The site on the PDZ domain of Xenopus tropicalis membrane-associated guanylate kinase, WW and PDZ domain-containing protein 3 posed a problem of mixed chemistry. Prolines, a leucine, a cysteine and aromatic rings lay among exposed backbone groups and a glutamate, so a binder had to cover nonpolar surface while still finding partners for the polar atoms it buried. The structures and binding effects described here came from a prediction model, and are plausible estimates rather than measurements.

The target sequence was: TIPLLKGPKGFGFAIADSPMGQKVKMILDSQWCPGLQKGDVIKEICHQNVQNLTHIQVVEVLKQFPVGAEVPLLILR

The starting binder, a nanobody of 122 residues, was: EVQLLESGGGEVQPGGSLRLSCAASGFTFSDYAMLWYRQAPGKQREWVSTIATSGRTGYAESVKGRFTISRDNAKNTLYLQMSSLRAEDTAVYYCAKTIVSKGGRPTGSISWGQGTLVTVKP

Predicted structure:
Amino acid sequence: TIPLLKGPKGFGFAIADSPMGQKVKMILDSQWCPGLQKGDVIKEICHQNVQNLTHIQVVEVLKQFPVGAEVPLLILR
Amino acid sequence: EVQLLESGGGEVQPGGSLRLSCAASGFTFSDYAMLWYRQAPGKQREWVSTIATSGRTGYAESVKGRFTISRDNAKNTLYLQMSSLRAEDTAVYYCAKTIVSKGGRPTGSISWGQGTLVTVKP
């Protein structure tokens, strides 16, 4: 579980489609997502499974949180 | 019901220090990340700092190194120690409870206090 913190420009990573869900394509600013690595697959955001959501849907889930929010991210590695 | 009451604001000279407090009630304080936001006259409310349930902290770039957020879960109190204050730090400072509890799903909207005014004289 990665404890995300939402910074002013987002959570500091980019995602792309993969067979098991959205995967981390790039780490943009690790201070907001410590321990997250390129290639990690996102299983749950805030205790909700997101593996069968589309890329756009997962982006919308991440956008709902206010700046400064702590968001637990469960990954597959 | 959630209640957040800020205190500790006042006037201070540039370079000075203030410590803000926020007394919290109506929820399980230790289950939530807590936040400080501020709103300067004519500006949008902006994030200042967060302290996570784990104790991990985060800061806006404009205050990093000068402000320290802390919490006392036994006293249900959130703190913001401000030092090296500048004129641009003048704002109403708000204590806030995030929308996510430890282990829970997002609910509702951010709960806000009424604010405490910090004025840094030019």

Numbering runs sequentially along each chain, with no antibody scheme. At the start, the binder's Leu35, Tyr37, Trp47 and Thr50 gathered around target Val67 and Gly68. CDR2 reached target Glu70 through Ala52 and Thr53, and target Pro3, Gln31 and Pro34 through Arg56. CDR3 lay across target Cys46, Gln48, Phe65 and Pro66.

The first mutant combined A52K in CDR2 with G103H in CDR3, and predicted binding was far weaker than for the start. Ala52 had rested against target Glu70, while Gly103 had only grazed target His47. The mutant could not be placed reliably on the target, so there were no new contacts to interpret, and neither mutation could be blamed alone.

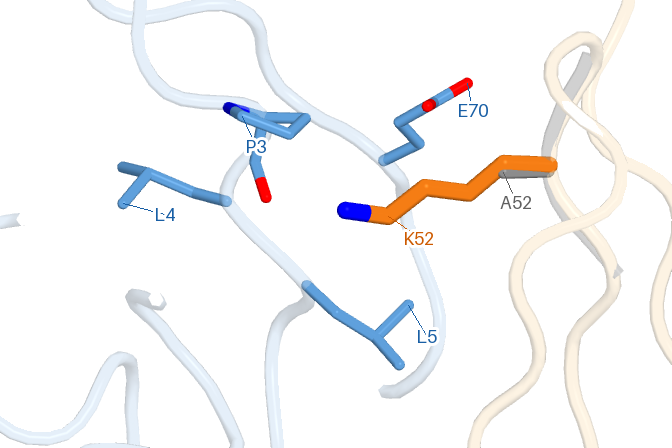
A52K is laid onto the earlier pose near target Pro3, Leu5 and Glu70, with the old side chain gray, the new one orange and target residues blue. Each close-up shows one of several predicted models, with close polar atoms joined by dashes; only those that persist from model to model count as bonds in the text.

A52G with T98N in CDR3 strengthened the modelled interaction, and the pair became the running best. Thr98 had hardly reached target Ala69, whereas Asn98 lay against target Glu70 and hydrogen-bonded to its backbone. Gly52 largely let go of that glutamate, and binder Ala33 moved against it. An amide is a good partner for exposed strand backbone, which may explain the gain, although the two mutations were not separated.

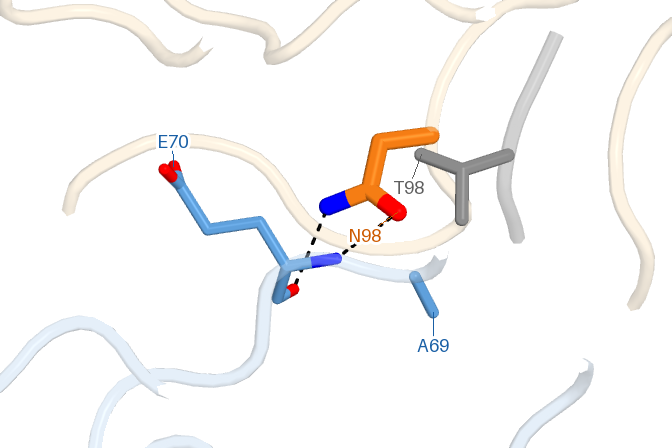
T98N is shown beside target Ala69 and Glu70.

P106Q, in CDR3, was expected to enhance affinity and was carried forward. The proline had sat against target Cys46, while the glutamine only brushed target Phe65. The gains lay elsewhere, in binder Thr50 packing against target Gly68 and binder Thr53 hydrogen-bonding to target Glu70, although a few other contacts lapsed. Removing the proline's backbone constraint may have let the whole interface settle differently.

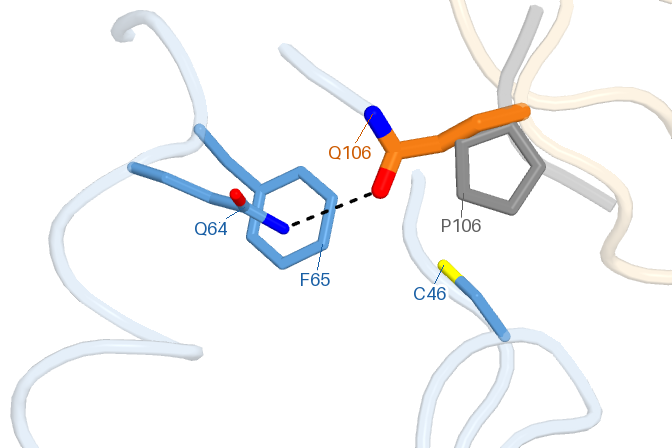
P106Q is shown with target Cys46, Gln64 and Phe65.

With R56F in CDR2 and R105S in CDR3, predicted binding was weaker. Arg56 had hydrogen-bonded to the backbone of target Pro3 and leaned on Pro34. The phenyl ring packed against target Pro3, Leu5 and Glu70 but could not donate that bond. Arg105 had only skimmed target His47, and the serine made no lasting contact, so position 56 seemed the likelier source of the loss.

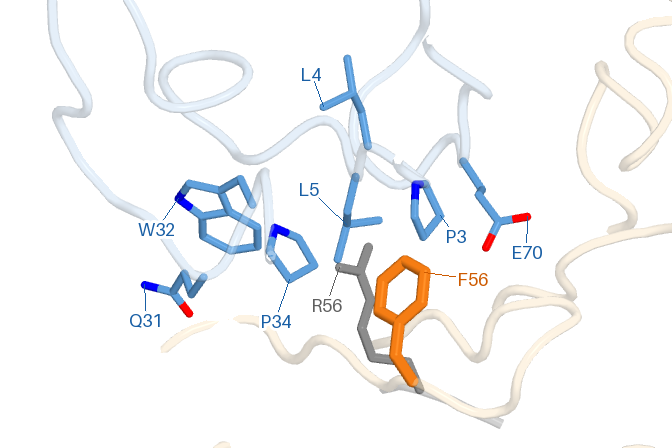
R56F is shown among target Pro3, Leu5, Pro34 and Glu70.

The CDR3 mutation I99M made the modelled interaction stronger and joined the running best. Isoleucine had made only glancing contact with target Phe65 and Pro66, whereas methionine packed against both, with no other contacts changing. Its longer, unbranched side chain probably reached and followed the two rings more easily.

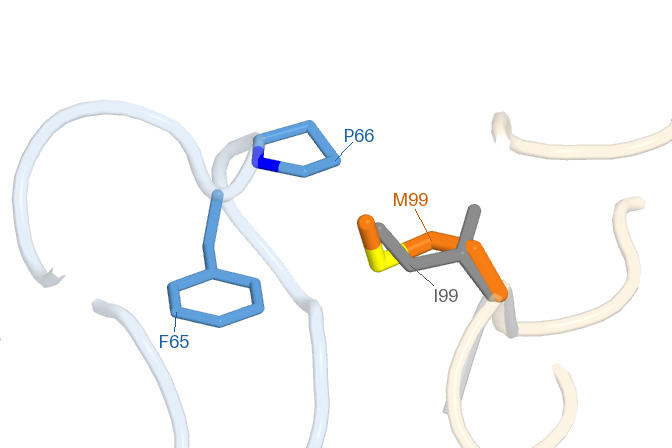
I99M is shown next to target Phe65 and Pro66.

L35S, in CDR1, was expected to reduce affinity sharply. Leucine had covered target Gly68, which serine scarcely reached. Binder Thr50 also came off that glycine, and binder Thr53 lost its hydrogen bonds to target Glu70. A glycine leaves a flat stretch of backbone exposed, and covering it apparently took more nonpolar bulk than serine offered.

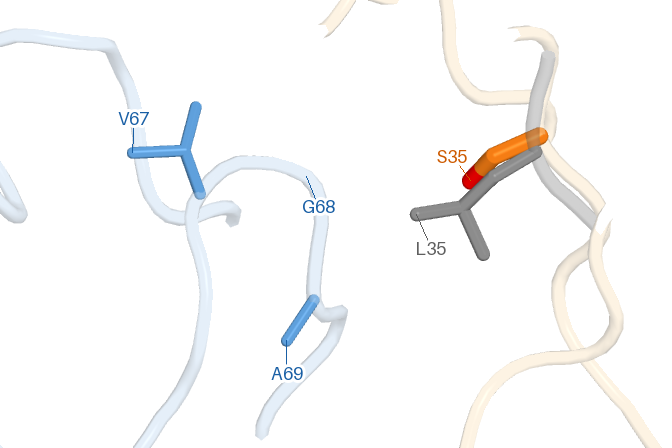
L35S is shown with target Val67, Gly68 and Ala69.

G52R left predicted binding much weaker. Where glycine had just touched target Glu70, arginine packed against it and Leu5, and hydrogen-bonded to the backbone of target Pro3. Meanwhile binder Thr53 lost its bonds to Glu70, and binder Thr50 its packing on target Gly68. The arginine seemed to make its contacts at its neighbours' expense, and the opposite charge nearby did not compensate.

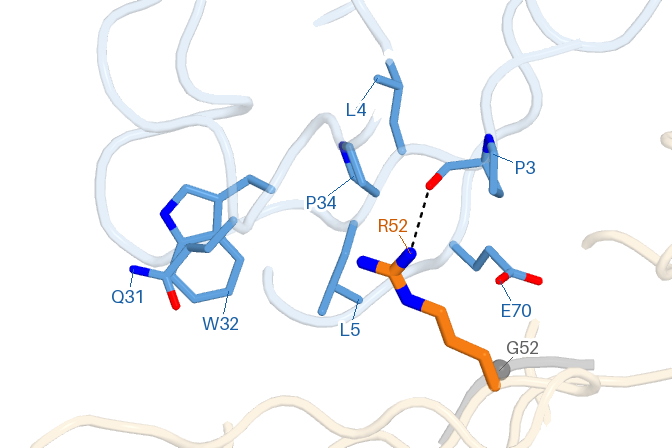
G52R is shown among target Pro3, Leu5, Trp32 and Glu70.

After M99L, predicted binding was about the same, and methionine stayed in the running best. Leucine covered target Phe65 and Pro66 as methionine had, although binder Val100 slipped off Phe65. Both differ from isoleucine in lacking a branch at the beta carbon, so shape probably mattered more here than the sulfur.

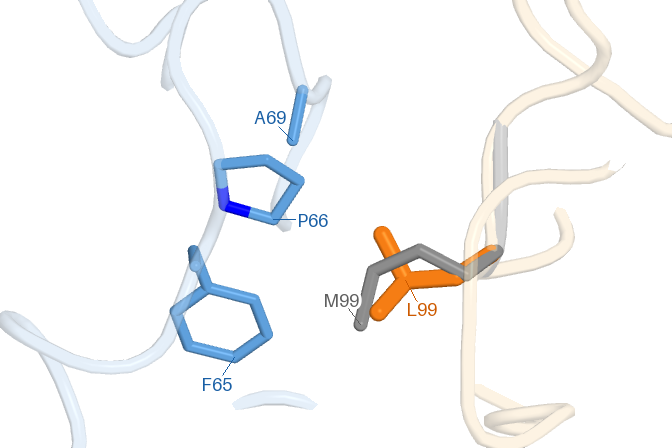
M99L is shown beside target Phe65, Pro66 and Ala69.

Y59F, in CDR2, left the modelled interaction essentially unchanged and was not kept. Either ring only grazed target Trp32, which suggested that the tyrosine hydroxyl did little at the interface.

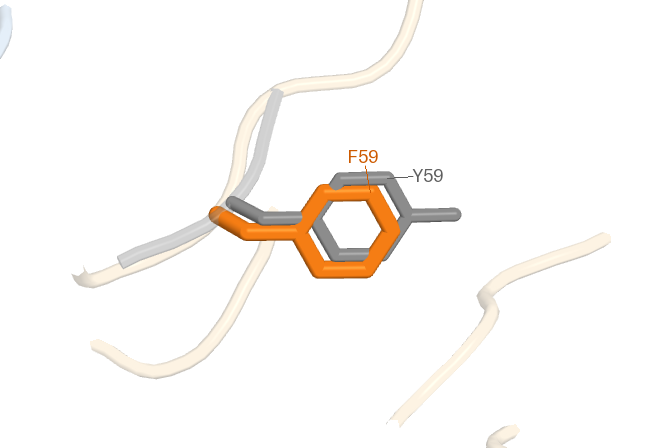
Y59F is shown with no target residue close enough to be drawn.

The modelled interaction with V100T, in CDR3, was weaker. Valine had fitted against target Cys46, Phe65 and Pro72, and threonine kept the cysteine and proline but lost the phenylalanine. The binder's Thr50 packing on target Gly68 and its Thr53 bonds to target Glu70 went too. Because the two side chains are nearly the same shape, the likely cost was putting a hydroxyl on a nonpolar patch.

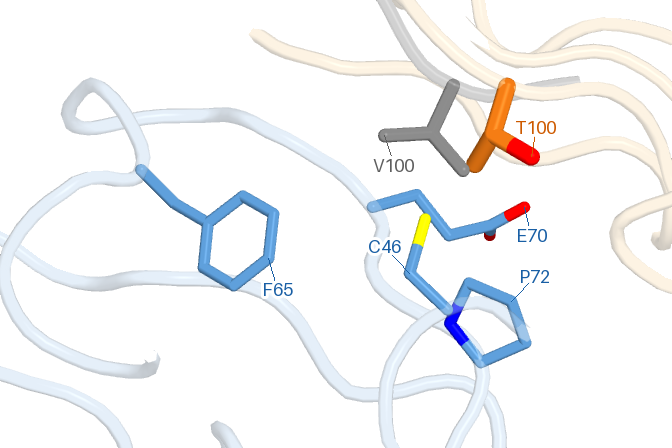
V100T is shown with target Cys46, Phe65 and Pro72.

Together, the CDR3 mutations S101P and G104E were expected to reduce affinity greatly. Both original residues had touched the target only lightly, around Pro72. Pro101 now brushed target His47, and the backbone of Glu104 hydrogen-bonded to it, but the binder's Thr50 packing on target Gly68 and Thr53 bonds to target Glu70 were lost. Adding a proline and removing a glycine both restrict a loop, and either could have disturbed the fit.

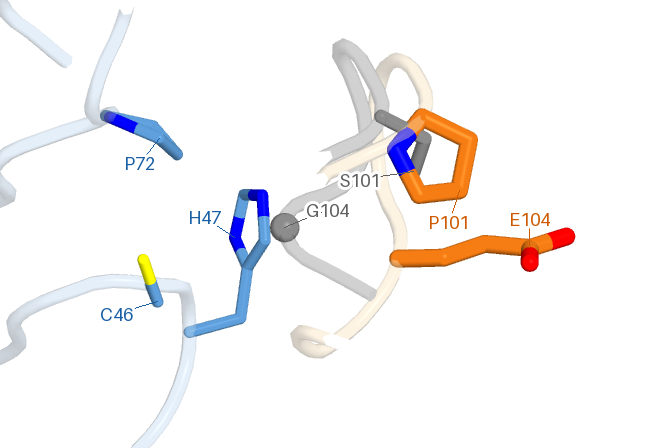
S101P and G104E are shown near target Cys46, His47 and Pro72.

G52Q made no appreciable difference to predicted binding, so glycine was retained. Glutamine turned a faint contact with target Glu70 into packing and a hydrogen bond. It also bonded to the backbone of target Pro3, but binder Arg56 lost its own bond there, so gains and losses may have cancelled. Size alone evidently did not explain the arginine result at this position, and one difference was that glutamine spared the bonds made by binder Thr53.

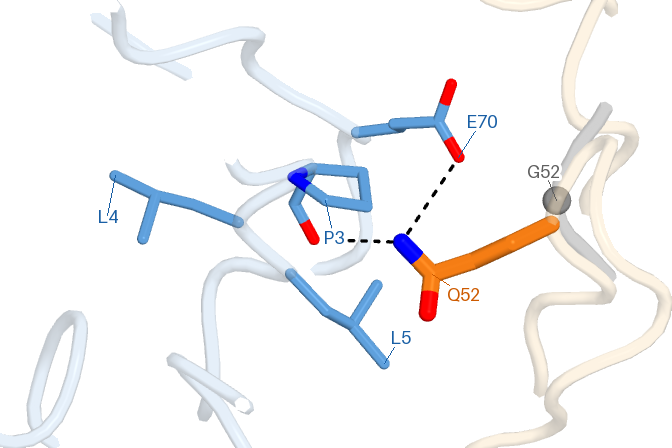
G52Q is shown beside target Pro3, Leu5 and Glu70.

Pairing T50M in CDR2 with I110F in CDR3 made predicted binding far weaker. Thr50 had packed against target Leu5 and Gly68 and hydrogen-bonded to the glycine's backbone, while Ile110 had rested on target Pro66. No dependable binding geometry emerged for the mutant. The missing hydroxyl or the extra bulk at either position could have been responsible.

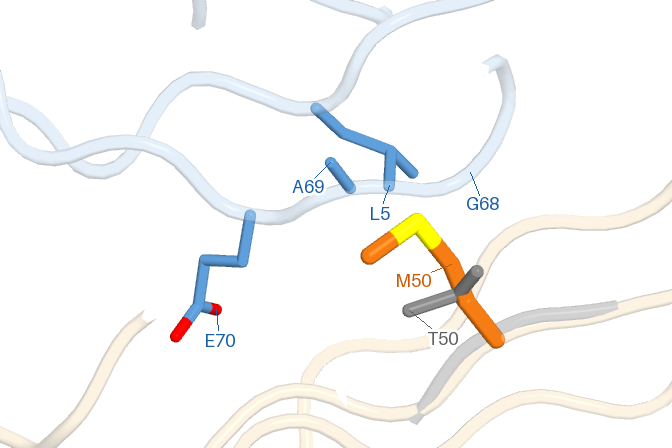
T50M is laid onto the earlier pose beside target Leu5, Gly68, Ala69 and Glu70.

T50Y with V100D weakened the modelled interaction severely. Here too the position of the binder was uncertain, leaving only the old contacts to reason from. Tyrosine put a large ring where threonine had fitted against target Leu5 and Gly68, and aspartate brought a charge to the patch of target Cys46, Phe65 and Pro72. Either change might have been enough.

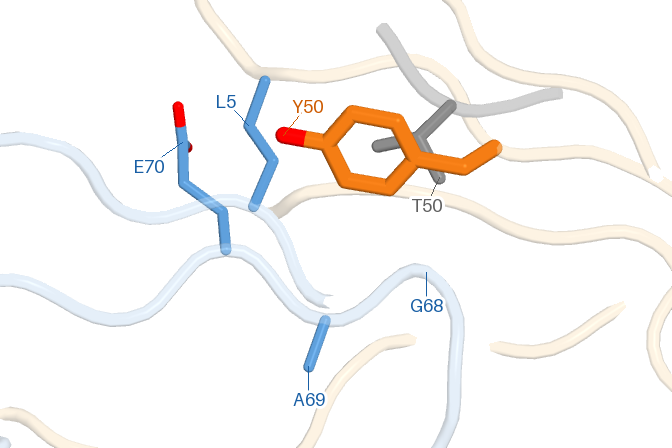
T50Y is shown with target Leu5, Gly68, Ala69 and Glu70.

For the CDR2 pair R56G and G58S, predicted binding was much weaker. Glycine gave up the arginine's hydrogen bond to target Pro3 and its contact with Pro34, while Ser58 packed against target Leu5, which Gly58 had hardly reached. Binder Trp47 also came away from target Pro8. Both mutants lacking Arg56 had thus lost ground, which pointed to a role for it, though each carried a second mutation.

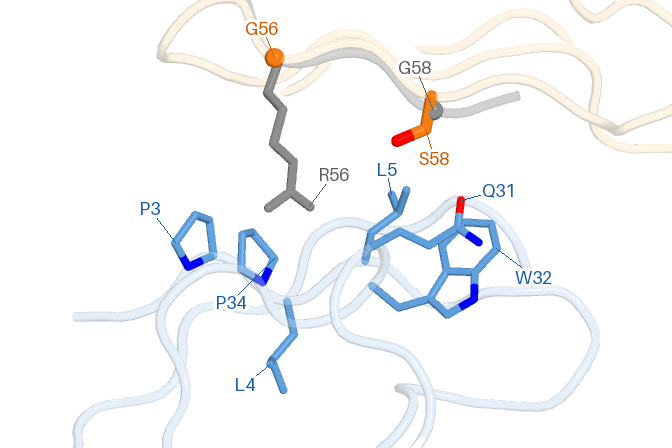
R56G and G58S are shown among target Pro3, Leu5, Gln31 and Pro34.

V100L was expected to reduce affinity by a wide margin. Leucine still met target Cys46 and Phe65 but exchanged Pro72 for Val71, and the binder again lost the Thr50 packing on target Gly68 and the Thr53 bonds to target Glu70. Being nonpolar was apparently not sufficient, and the longer side chain may have propped the binder slightly out of place.

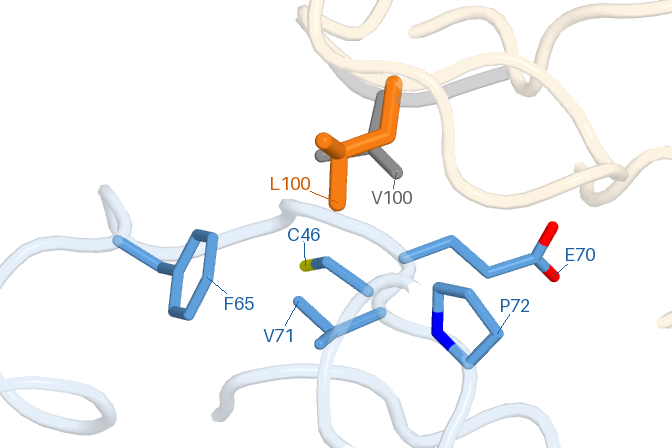
V100L is shown against target Cys46, Phe65, Val71 and Pro72.

With T50L alone, the modelled interaction became far weaker. Leucine kept target Leu5 and reached Trp32, but lost both the packing and the hydrogen bond at target Gly68. The binder shifted and made some new contacts, while its Ala33, Leu35 and Tyr37 lost their hold on target Glu70, Gly68 and Val67, respectively. This suggested that a compact, hydrogen-bonding residue here helped set the pose, consistent with the methionine and tyrosine mutants.

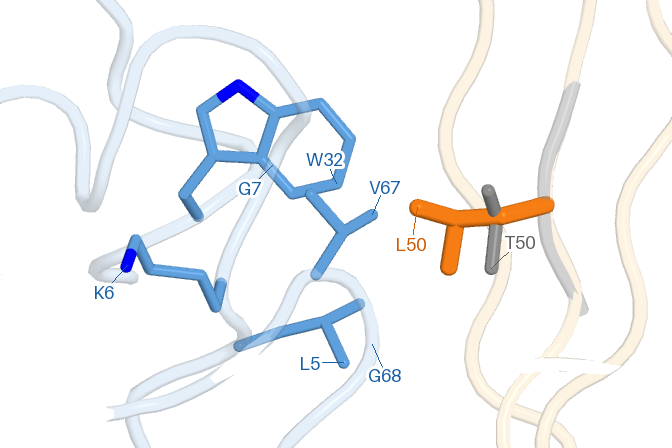
T50L is shown with the old binder laid onto the new pose, near target Leu5, Trp32, Val67 and Gly68.

The best design overall carried A52G, T98N, I99M and P106Q. Its predicted binding was far stronger than that of the start, and its interface was modelled with confidence. Its sequence was: EVQLLESGGGEVQPGGSLRLSCAASGFTFSDYAMLWYRQAPGKQREWVSTIGTSGRTGYAESVKGRFTISRDNAKNTLYLQMSSLRAEDTAVYYCAKNMVSKGGRQTGSISWGQGTLVTVKP

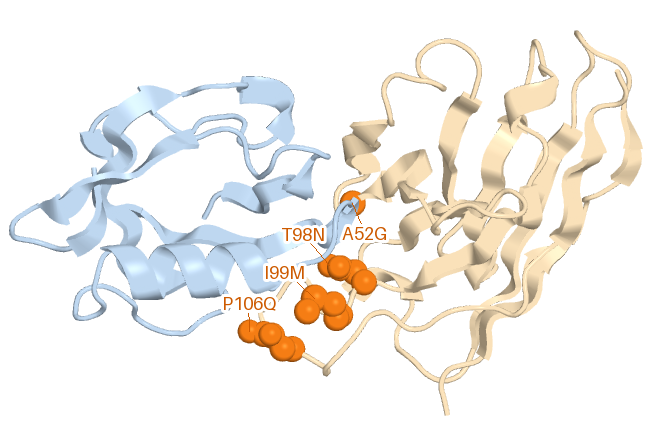
The final complex is shown with the target pale blue, the binder pale orange and the side chains that differ from the start as orange spheres.

The predictions favored a binder that fitted closely around target Val67 and Gly68, with nonpolar bulk from Leu35 and Trp47 and hydrogen bonds to the target backbone from Tyr37 and a compact Thr50. Beside this core they favored polar partners, with binder Thr53 and Asn98 engaging target Glu70 and, probably, binder Arg56 reaching the backbone of target Pro3. On the nonpolar side, methionine or leucine at binder position 99 suited target Phe65 and Pro66, and valine at 100 suited target Cys46, Phe65 and Pro72. Glutamine was preferred to proline at binder position 106, while 52 accepted glycine or glutamine.

The models disfavored bulk at binder position 50, a small polar residue at 35, arginine at 52, and a larger or more polar residue at 100. New contacts did not rescue the mutants in which binder Thr53 lost its bonds to target Glu70, so the predictions favored extra packing that left that part of the interface intact.